The target was a bacterial DUF1330 domain-containing protein, possibly a single domain of a longer chain.

Target sequence: MSVYVMTEAVVHDVEAYEKYKAQAPQYVARHGGEYCCRGGAVDVLVGDWRPERIVMLKFPSREAYEAFISDPDYKPWKELRESLTTIKTQVILEGV

Starting minibinder, 77 residues: GLKYRARKKENGIWVIIDKEGNEYVVKEGFQLLAEVAKAVFPRVKKHHPEKYKDAETAEDFIAYLFEDYVEAAKAAQ

In silico complex, binder last:
Amino acid sequence: MSVYVMTEAVVHDVEAYEKYKAQAPQYVARHGGEYCCRGGAVDVLVGDWRPERIVMLKFPSREAYEAFISDPDYKPWKELRESLTTIKTQVILEGV
Amino acid sequence: GLKYRARKKENGIWVIIDKEGNEYVVKEGFQLLAEVAKAVFPRVKKHHPEKYKDAETAEDFIAYLFEDYVEAAKAAQ
Repeated sequence: MSVYVMTEAVVHDVEAYEKYKAQAPQYVARHGGEYCCRGGAVDVLVGDWRPERIVMLKFPSREAYEAFISDPDYKPWKELRESLTTIKTQVILEGV
Repeated sequence: GLKYRARKKENGIWVIIDKEGNEYVVKEGFQLLAEVAKAVFPRVKKHHPEKYKDAETAEDFIAYLFEDYVEAAKAAQ
């Protein structure tokens, strides 16, 4: 069962965050994941939500996602990402 | 405290050092990560003071970033 991981974040250091962005896709791909959206424009159709940046990943299973976030080659980059941002919302959504 | 220290050697290469003094050379691709971390450290503490309260220097922050990487390398031996 595929899972979708949505992360809403505020970026504090755009220049440094771009370096993370250049490195992260290789680790997503290593674990069978893919980007569904990656910080593109957000058009809020209803409600008061005003997100700055949304990334959505798709993984073939929850286990693949867990392997991704636990990958010791990725973890230094993941920690850098977390240090450069404030995560407002992060959820895992079950796919069909 | 911190489990590891980080140091930039005279040849410009970052290493992580455990309590026993063993050195772990971070891979070439991670040298960029260490340099970015050094540059951003003051802003990082400003935005996340509780999370990085034990990091007093950029080297402390770098060691923290590579903690799990080094643990995995040690476990594989």

The site was mostly helical. Target Ala16, Pro76, Trp77, Leu80 and Leu84 offered nonpolar surface, alongside acidic Asp13, Asp73, Glu79 and Glu82. The binder met it with two helices and nearby loops. All structures and binding outcomes here were computed, not measured.

## Design 1

Changing binder leucine 33 to serine, valine 40 to serine and phenylalanine 66 to histidine gave a poorer predicted binder than the start. In helix 1, Ser33 kept target Trp77 but lost Pro76, and Ser40 only grazed target Leu84, where valine had packed. His66 still met target Pro76. The small polar serines probably covered the nonpolar surface less well.

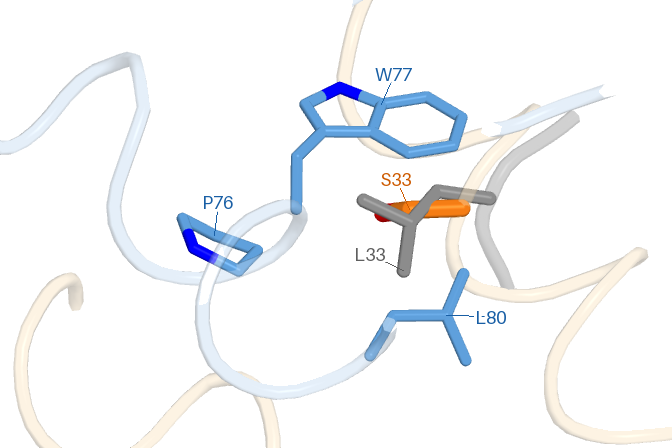
Leucine 33 (gray) to serine (orange), with target Pro76, Trp77 and Leu80 in blue. The close-ups each come from a single predicted structure, whose polar contacts are dashed; the text follows the consensus of the predictions, so the two can differ.

## Design 2

Valine 40 to leucine, arginine 43 to isoleucine, tyrosine 52 to tryptophan and leucine 65 to proline made a far poorer predicted binder than the start. The complex could not be modelled reliably. Proline may have disrupted helix 2, and isoleucine could not replace arginine's salt bridge to target Asp13.

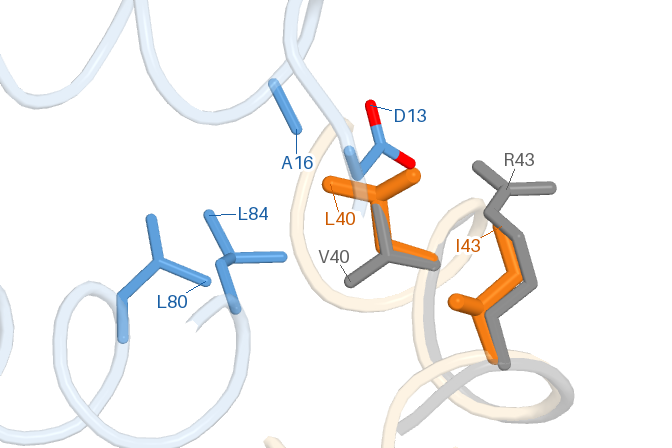
Valine 40 to leucine and arginine 43 to isoleucine, overlaid on the earlier pose near target Asp13 and Leu84.

## Design 3

Valine 40 to threonine alone produced a better predicted binder, which became the current lead. Thr40 kept the packing against target Leu84 and added a hydrogen bond to target Asp13. Threonine has valine's branched shape with a hydroxyl replacing one methyl, which likely suited this boundary between nonpolar and charged surface.

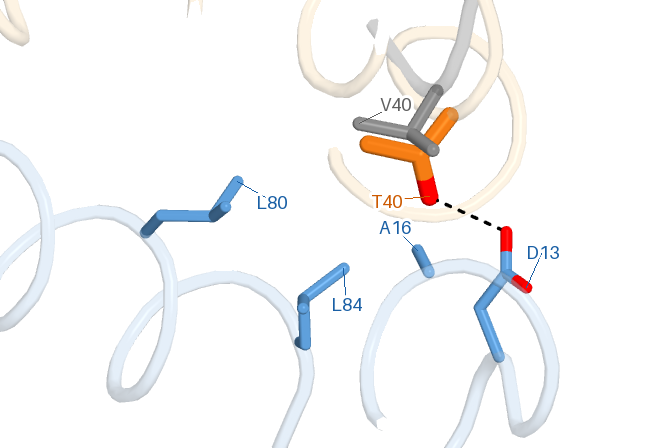
Valine 40 to threonine, with target Asp13 and Leu84.

## Design 4

With leucine 33 to valine, lysine 51 to glutamate and tyrosine 52 to aspartate, the design was a far poorer predicted binder than the current lead. Val33 retained leucine's contacts and added target Leu80. In the binder loop, however, Glu51 lost the salt bridge to target Glu82, and Asp52 left target Ser83. The acidic target surface probably repelled the new negative charges.

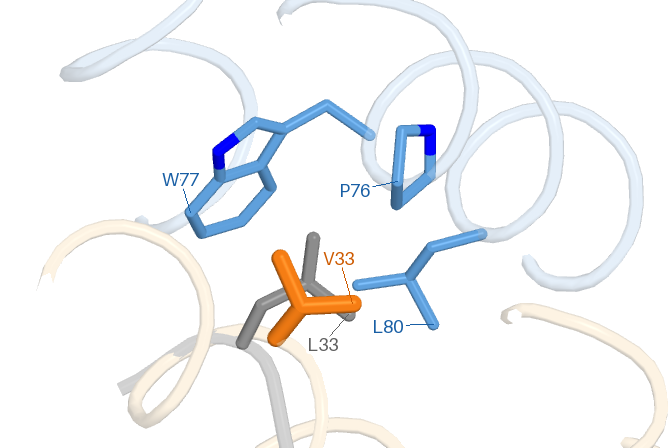
Leucine 33 to valine, with target Pro76, Trp77 and Leu80.

## Design 5

Phenylalanine 30 to serine, histidine 47 to asparagine and phenylalanine 66 to tyrosine left predicted binding about level, and were not kept. Ser30 gave up packing against target Asp73, Pro76 and Trp77. Asn47 touched target His12 without the former hydrogen bond, while Tyr66 stayed on target Pro76. The contacts did not explain why these losses cost so little.

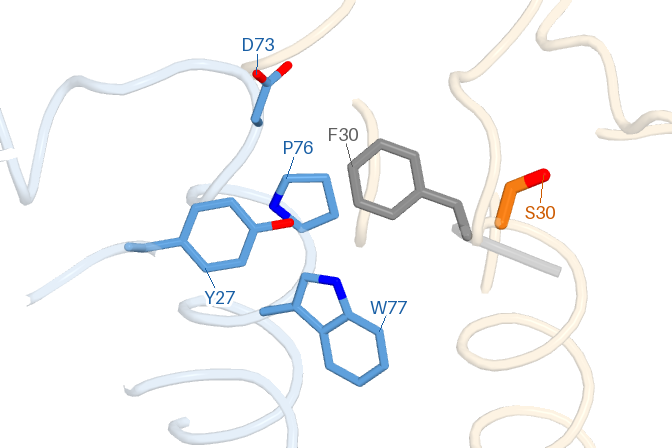
Phenylalanine 30 to serine, with target Asp73, Pro76 and Trp77.

## Design 6

Leucine 32 to tyrosine, leucine 33 to phenylalanine, leucine 65 to arginine and alanine 72 to leucine yielded a much poorer predicted binder. Its placement was uncertain. The original residues had covered target Pro72, Pro76, Trp77, Glu79 and Leu80, and their uniformly larger replacements may have crowded that surface.

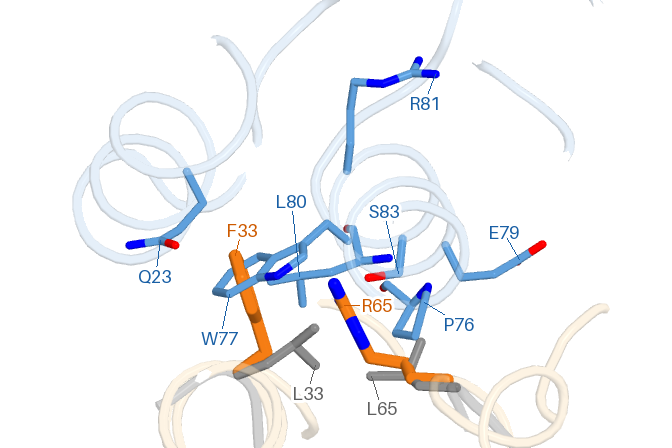
Leucine 65 to arginine and leucine 33 to phenylalanine, overlaid on the earlier pose near target Trp77, Glu79 and Leu80.

## Design 7

The combination of phenylalanine 30 to valine, tyrosine 52 to glutamate, phenylalanine 61 to tyrosine and tyrosine 64 to phenylalanine was a far poorer predicted binder. No dependable arrangement emerged. Binder Tyr52 and Phe61 had both rested against target Ser83, so added charge and polarity there were possible causes.

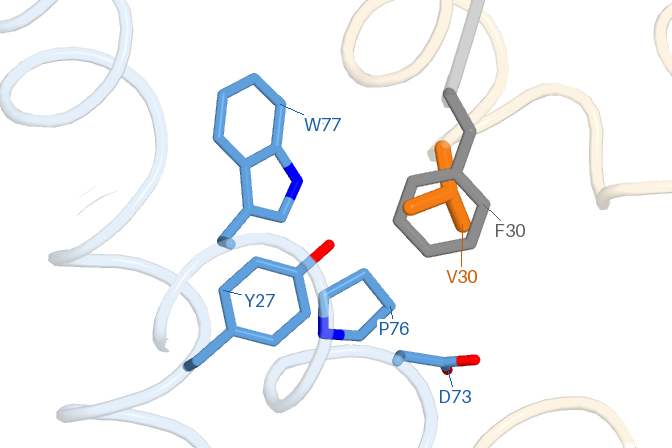
Phenylalanine 30 to valine, with target Asp73, Pro76 and Trp77.

## Design 8

Phenylalanine 30 to leucine, leucine 33 to methionine, valine 36 to threonine and tyrosine 69 to tryptophan gave a better predicted binder, and all entered the current lead. Met33 reached target Leu80 while keeping Pro76 and Trp77, whereas Leu30 retained only target Pro76. Thr36 and Trp69 kept their predecessors' partners. Flexible methionine may have fitted the nonpolar patch more closely, though its effect was not isolated.

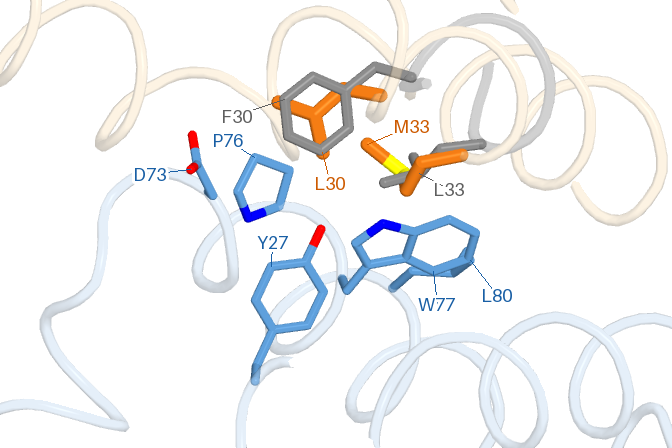
Phenylalanine 30 to leucine and leucine 33 to methionine, with target Pro76, Trp77 and Leu80.

## Design 9

After leucine 30 to tyrosine, threonine 40 to lysine and histidine 47 to asparagine, the design was a poorer predicted binder than the current lead. Tyr30 traded target Pro76 for Trp77 and a hydrogen bond to the Asp73 backbone. Lys40 formed a salt bridge with target Asp13 but left Leu84, and Asn47 lost the hydrogen bond to target His12. The new contacts apparently did not repay those losses.

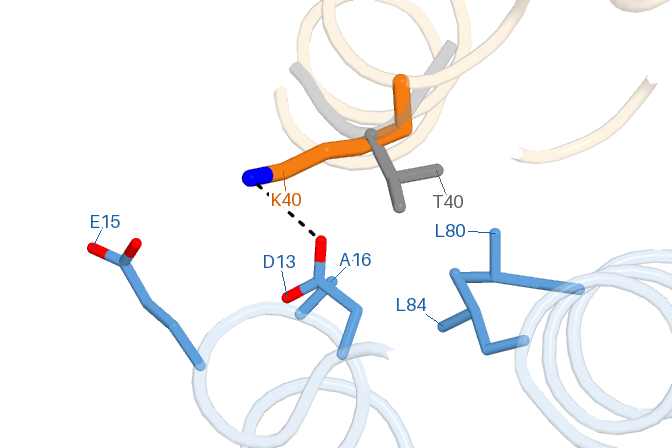
Threonine 40 to lysine, with target Asp13, Ala16 and Leu84.

## Design 10

Leucine 32 to valine, arginine 43 to asparagine, aspartate 68 to asparagine and alanine 72 to serine resulted in a poorer predicted binder. The shorter Asn43 scarcely reached target Asp13, while the other substitutions kept their packing partners. Binder His47 lost its hydrogen bond to target His12, and binder His48 switched a backbone bond from target Glu82 to Ser83. Looser contact around target His12 and Asp13 may have mattered.

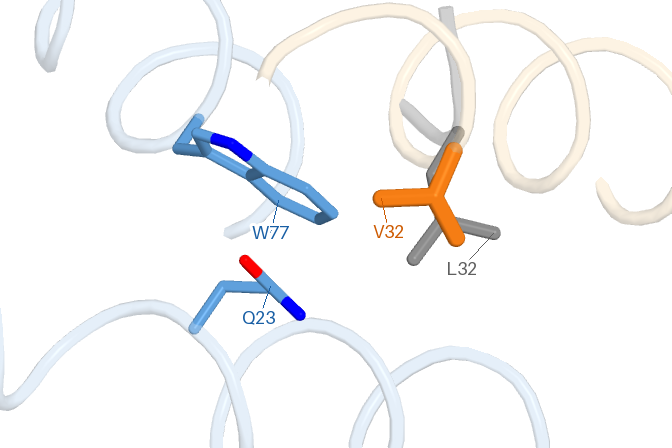
Leucine 32 to valine, with target Gln23 and Trp77.

## Design 11

Glycine 29 to glutamate made a comparable predicted binder and was not carried forward. Glycine had only brushed target Trp77. Glu29 hydrogen-bonded to target Tyr27 but sat near target Asp73, so attraction and charge repulsion may have cancelled.

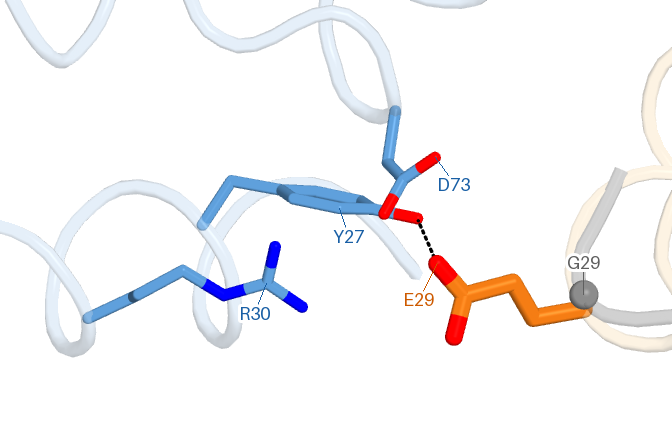
Glycine 29 to glutamate, with target Tyr27, Arg30 and Asp73.

## Design 12

Together, leucine 30 to glutamate, arginine 43 to proline, leucine 65 to alanine and alanine 72 to glycine made a far poorer predicted binder. Glu30 exchanged packing on target Pro76 for a hydrogen bond to Tyr27, close to negative Asp73. Pro43 lost target Asp13, Ala65 lost target Leu80, and Gly72 lost target Pro72. Binder Thr40's hydrogen bond also disappeared, perhaps because proline distorted helix 1.

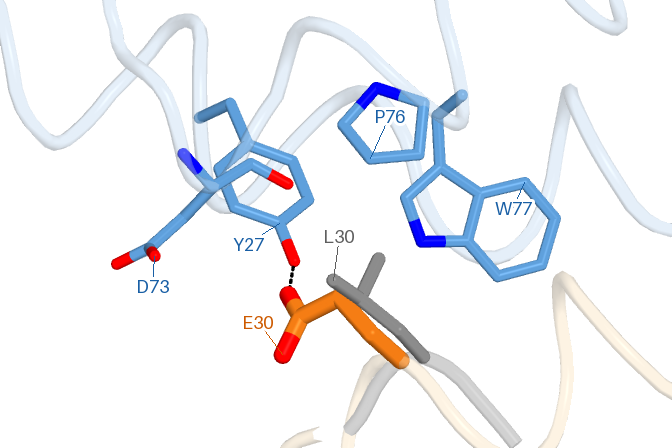
Leucine 30 to glutamate, with target Tyr27, Asp73 and Pro76.

## Design 13

Phenylalanine 61 to glutamine was enough to give a far poorer predicted binder. The helix 2 ring had packed against target Ser83, which glutamine hardly reached, and binder Thr40 lost its bond to target Asp13. Such a large effect suggested that the ring also supported the binder's own helix packing.

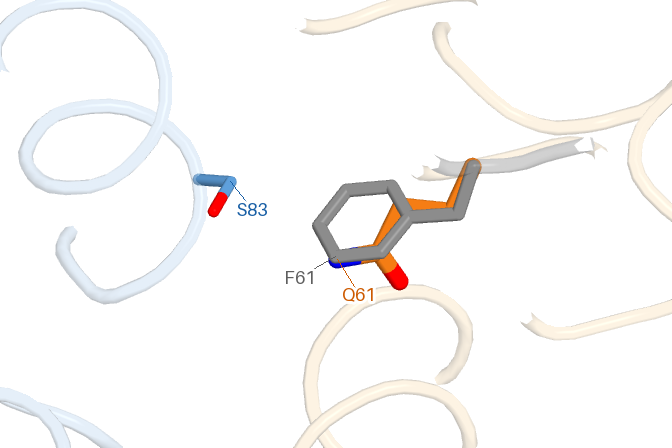
Phenylalanine 61 to glutamine, with target Ser83.

## Design 14

Methionine 33 to arginine, threonine 36 to phenylalanine, histidine 48 to asparagine and phenylalanine 66 to leucine produced a much poorer predicted binder. It could not be positioned with confidence. Charge and bulk may have fitted badly where binder Met33 and Thr36 had met target Leu80, and asparagine may have missed histidine's hydrogen bonds to the target backbone.

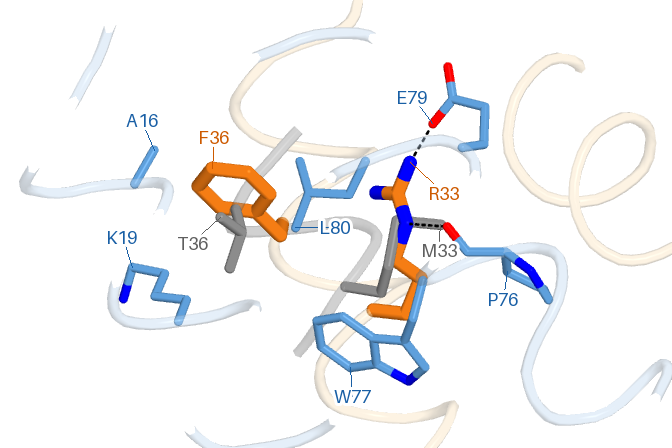
Methionine 33 to arginine and threonine 36 to phenylalanine, with target Ala16, Trp77 and Leu80.

## Design 15

With threonine 36 to isoleucine, valine 44 to alanine and aspartate 68 to glycine, the design was a better predicted binder and became the current lead. Ile36 kept target Ala16, Lys19 and Leu80 and added Trp77. Ala44 settled against target Ser83, which valine had only skimmed. Gly68 largely gave up target Lys75 but removed a negative charge near target Glu79. Both closer packing and reduced repulsion could have contributed.

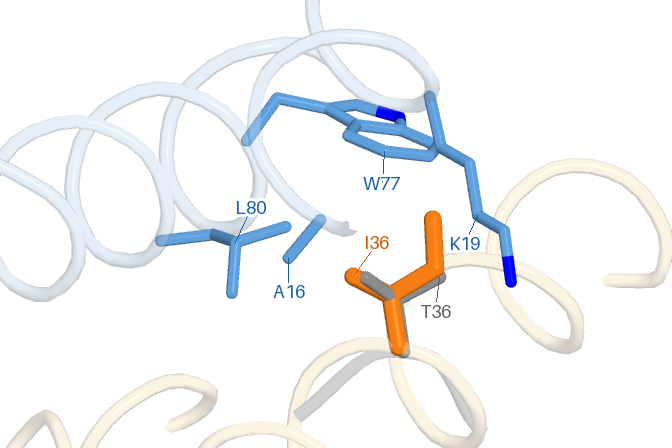
Threonine 36 to isoleucine, with target Ala16, Lys19, Trp77 and Leu80.

## Design 16

Lysine 27 to asparagine, arginine 43 to asparagine and alanine 44 to tyrosine gave a far poorer predicted binder than the current lead. Asn27 replaced a salt bridge to target Asp73 with a hydrogen bond, and Asn43 made only glancing contact with target Asp13. Tyr44 still met target Ser83. Removing positive charges from an acidic site probably hurt, and tyrosine's bulk may have added strain.

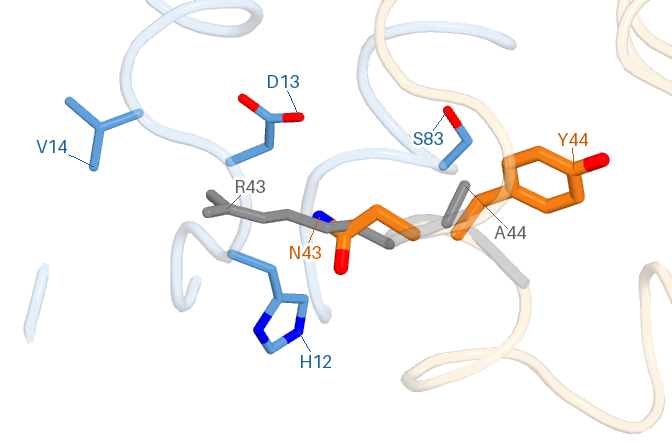
Arginine 43 to asparagine and alanine 44 to tyrosine, with target His12, Asp13 and Ser83.

## What the predictions favored

Design 15 was the best overall, a far better predicted binder than the start, with a confidently modelled interface. It combined Leu30, Met33, Ile36, Thr40, Ala44, Gly68 and Trp69.

Final sequence: GLKYRARKKENGIWVIIDKEGNEYVVKEGLQLMAEIAKATFPRAKKHHPEKYKDAETAEDFIAYLFEGWVEAAKAAQ

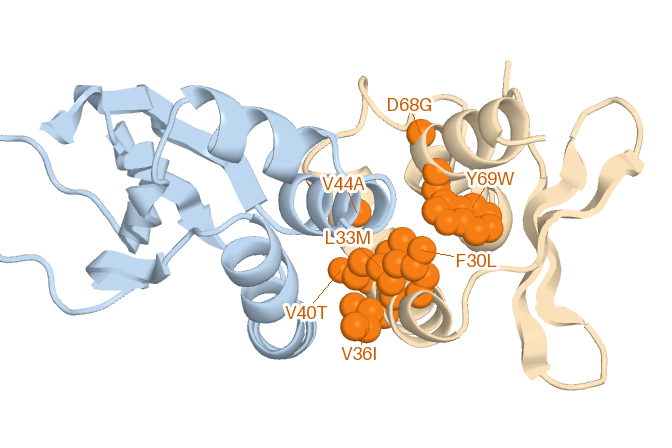
The final complex, with the target pale blue, the binder pale orange and side chains changed from the start as orange spheres.

The predictions favored medium-sized nonpolar side chains at binder positions 33, 36 and 65, together covering target Pro76, Trp77 and Leu80. At the edge of that patch they favored Thr40, which paired packing on target Leu84 with a hydrogen bond to Asp13 and was the only gain traced to one substitution. Around target Ser83 they favored aromatic Phe61, accompanied by small Ala44, Tyr52 and a His48 that bonded to the backbone of target Glu82 and Thr85.

Evidence from combined substitutions was less certain, but supported keeping binder Lys27, Arg43 and Lys51 positive opposite target Asp73, Asp13 and Glu82. It argued against acidic residues at binder positions 51 and 52, proline in either helix, and aromatic bulk or charge at the central positions 33, 36 and 65.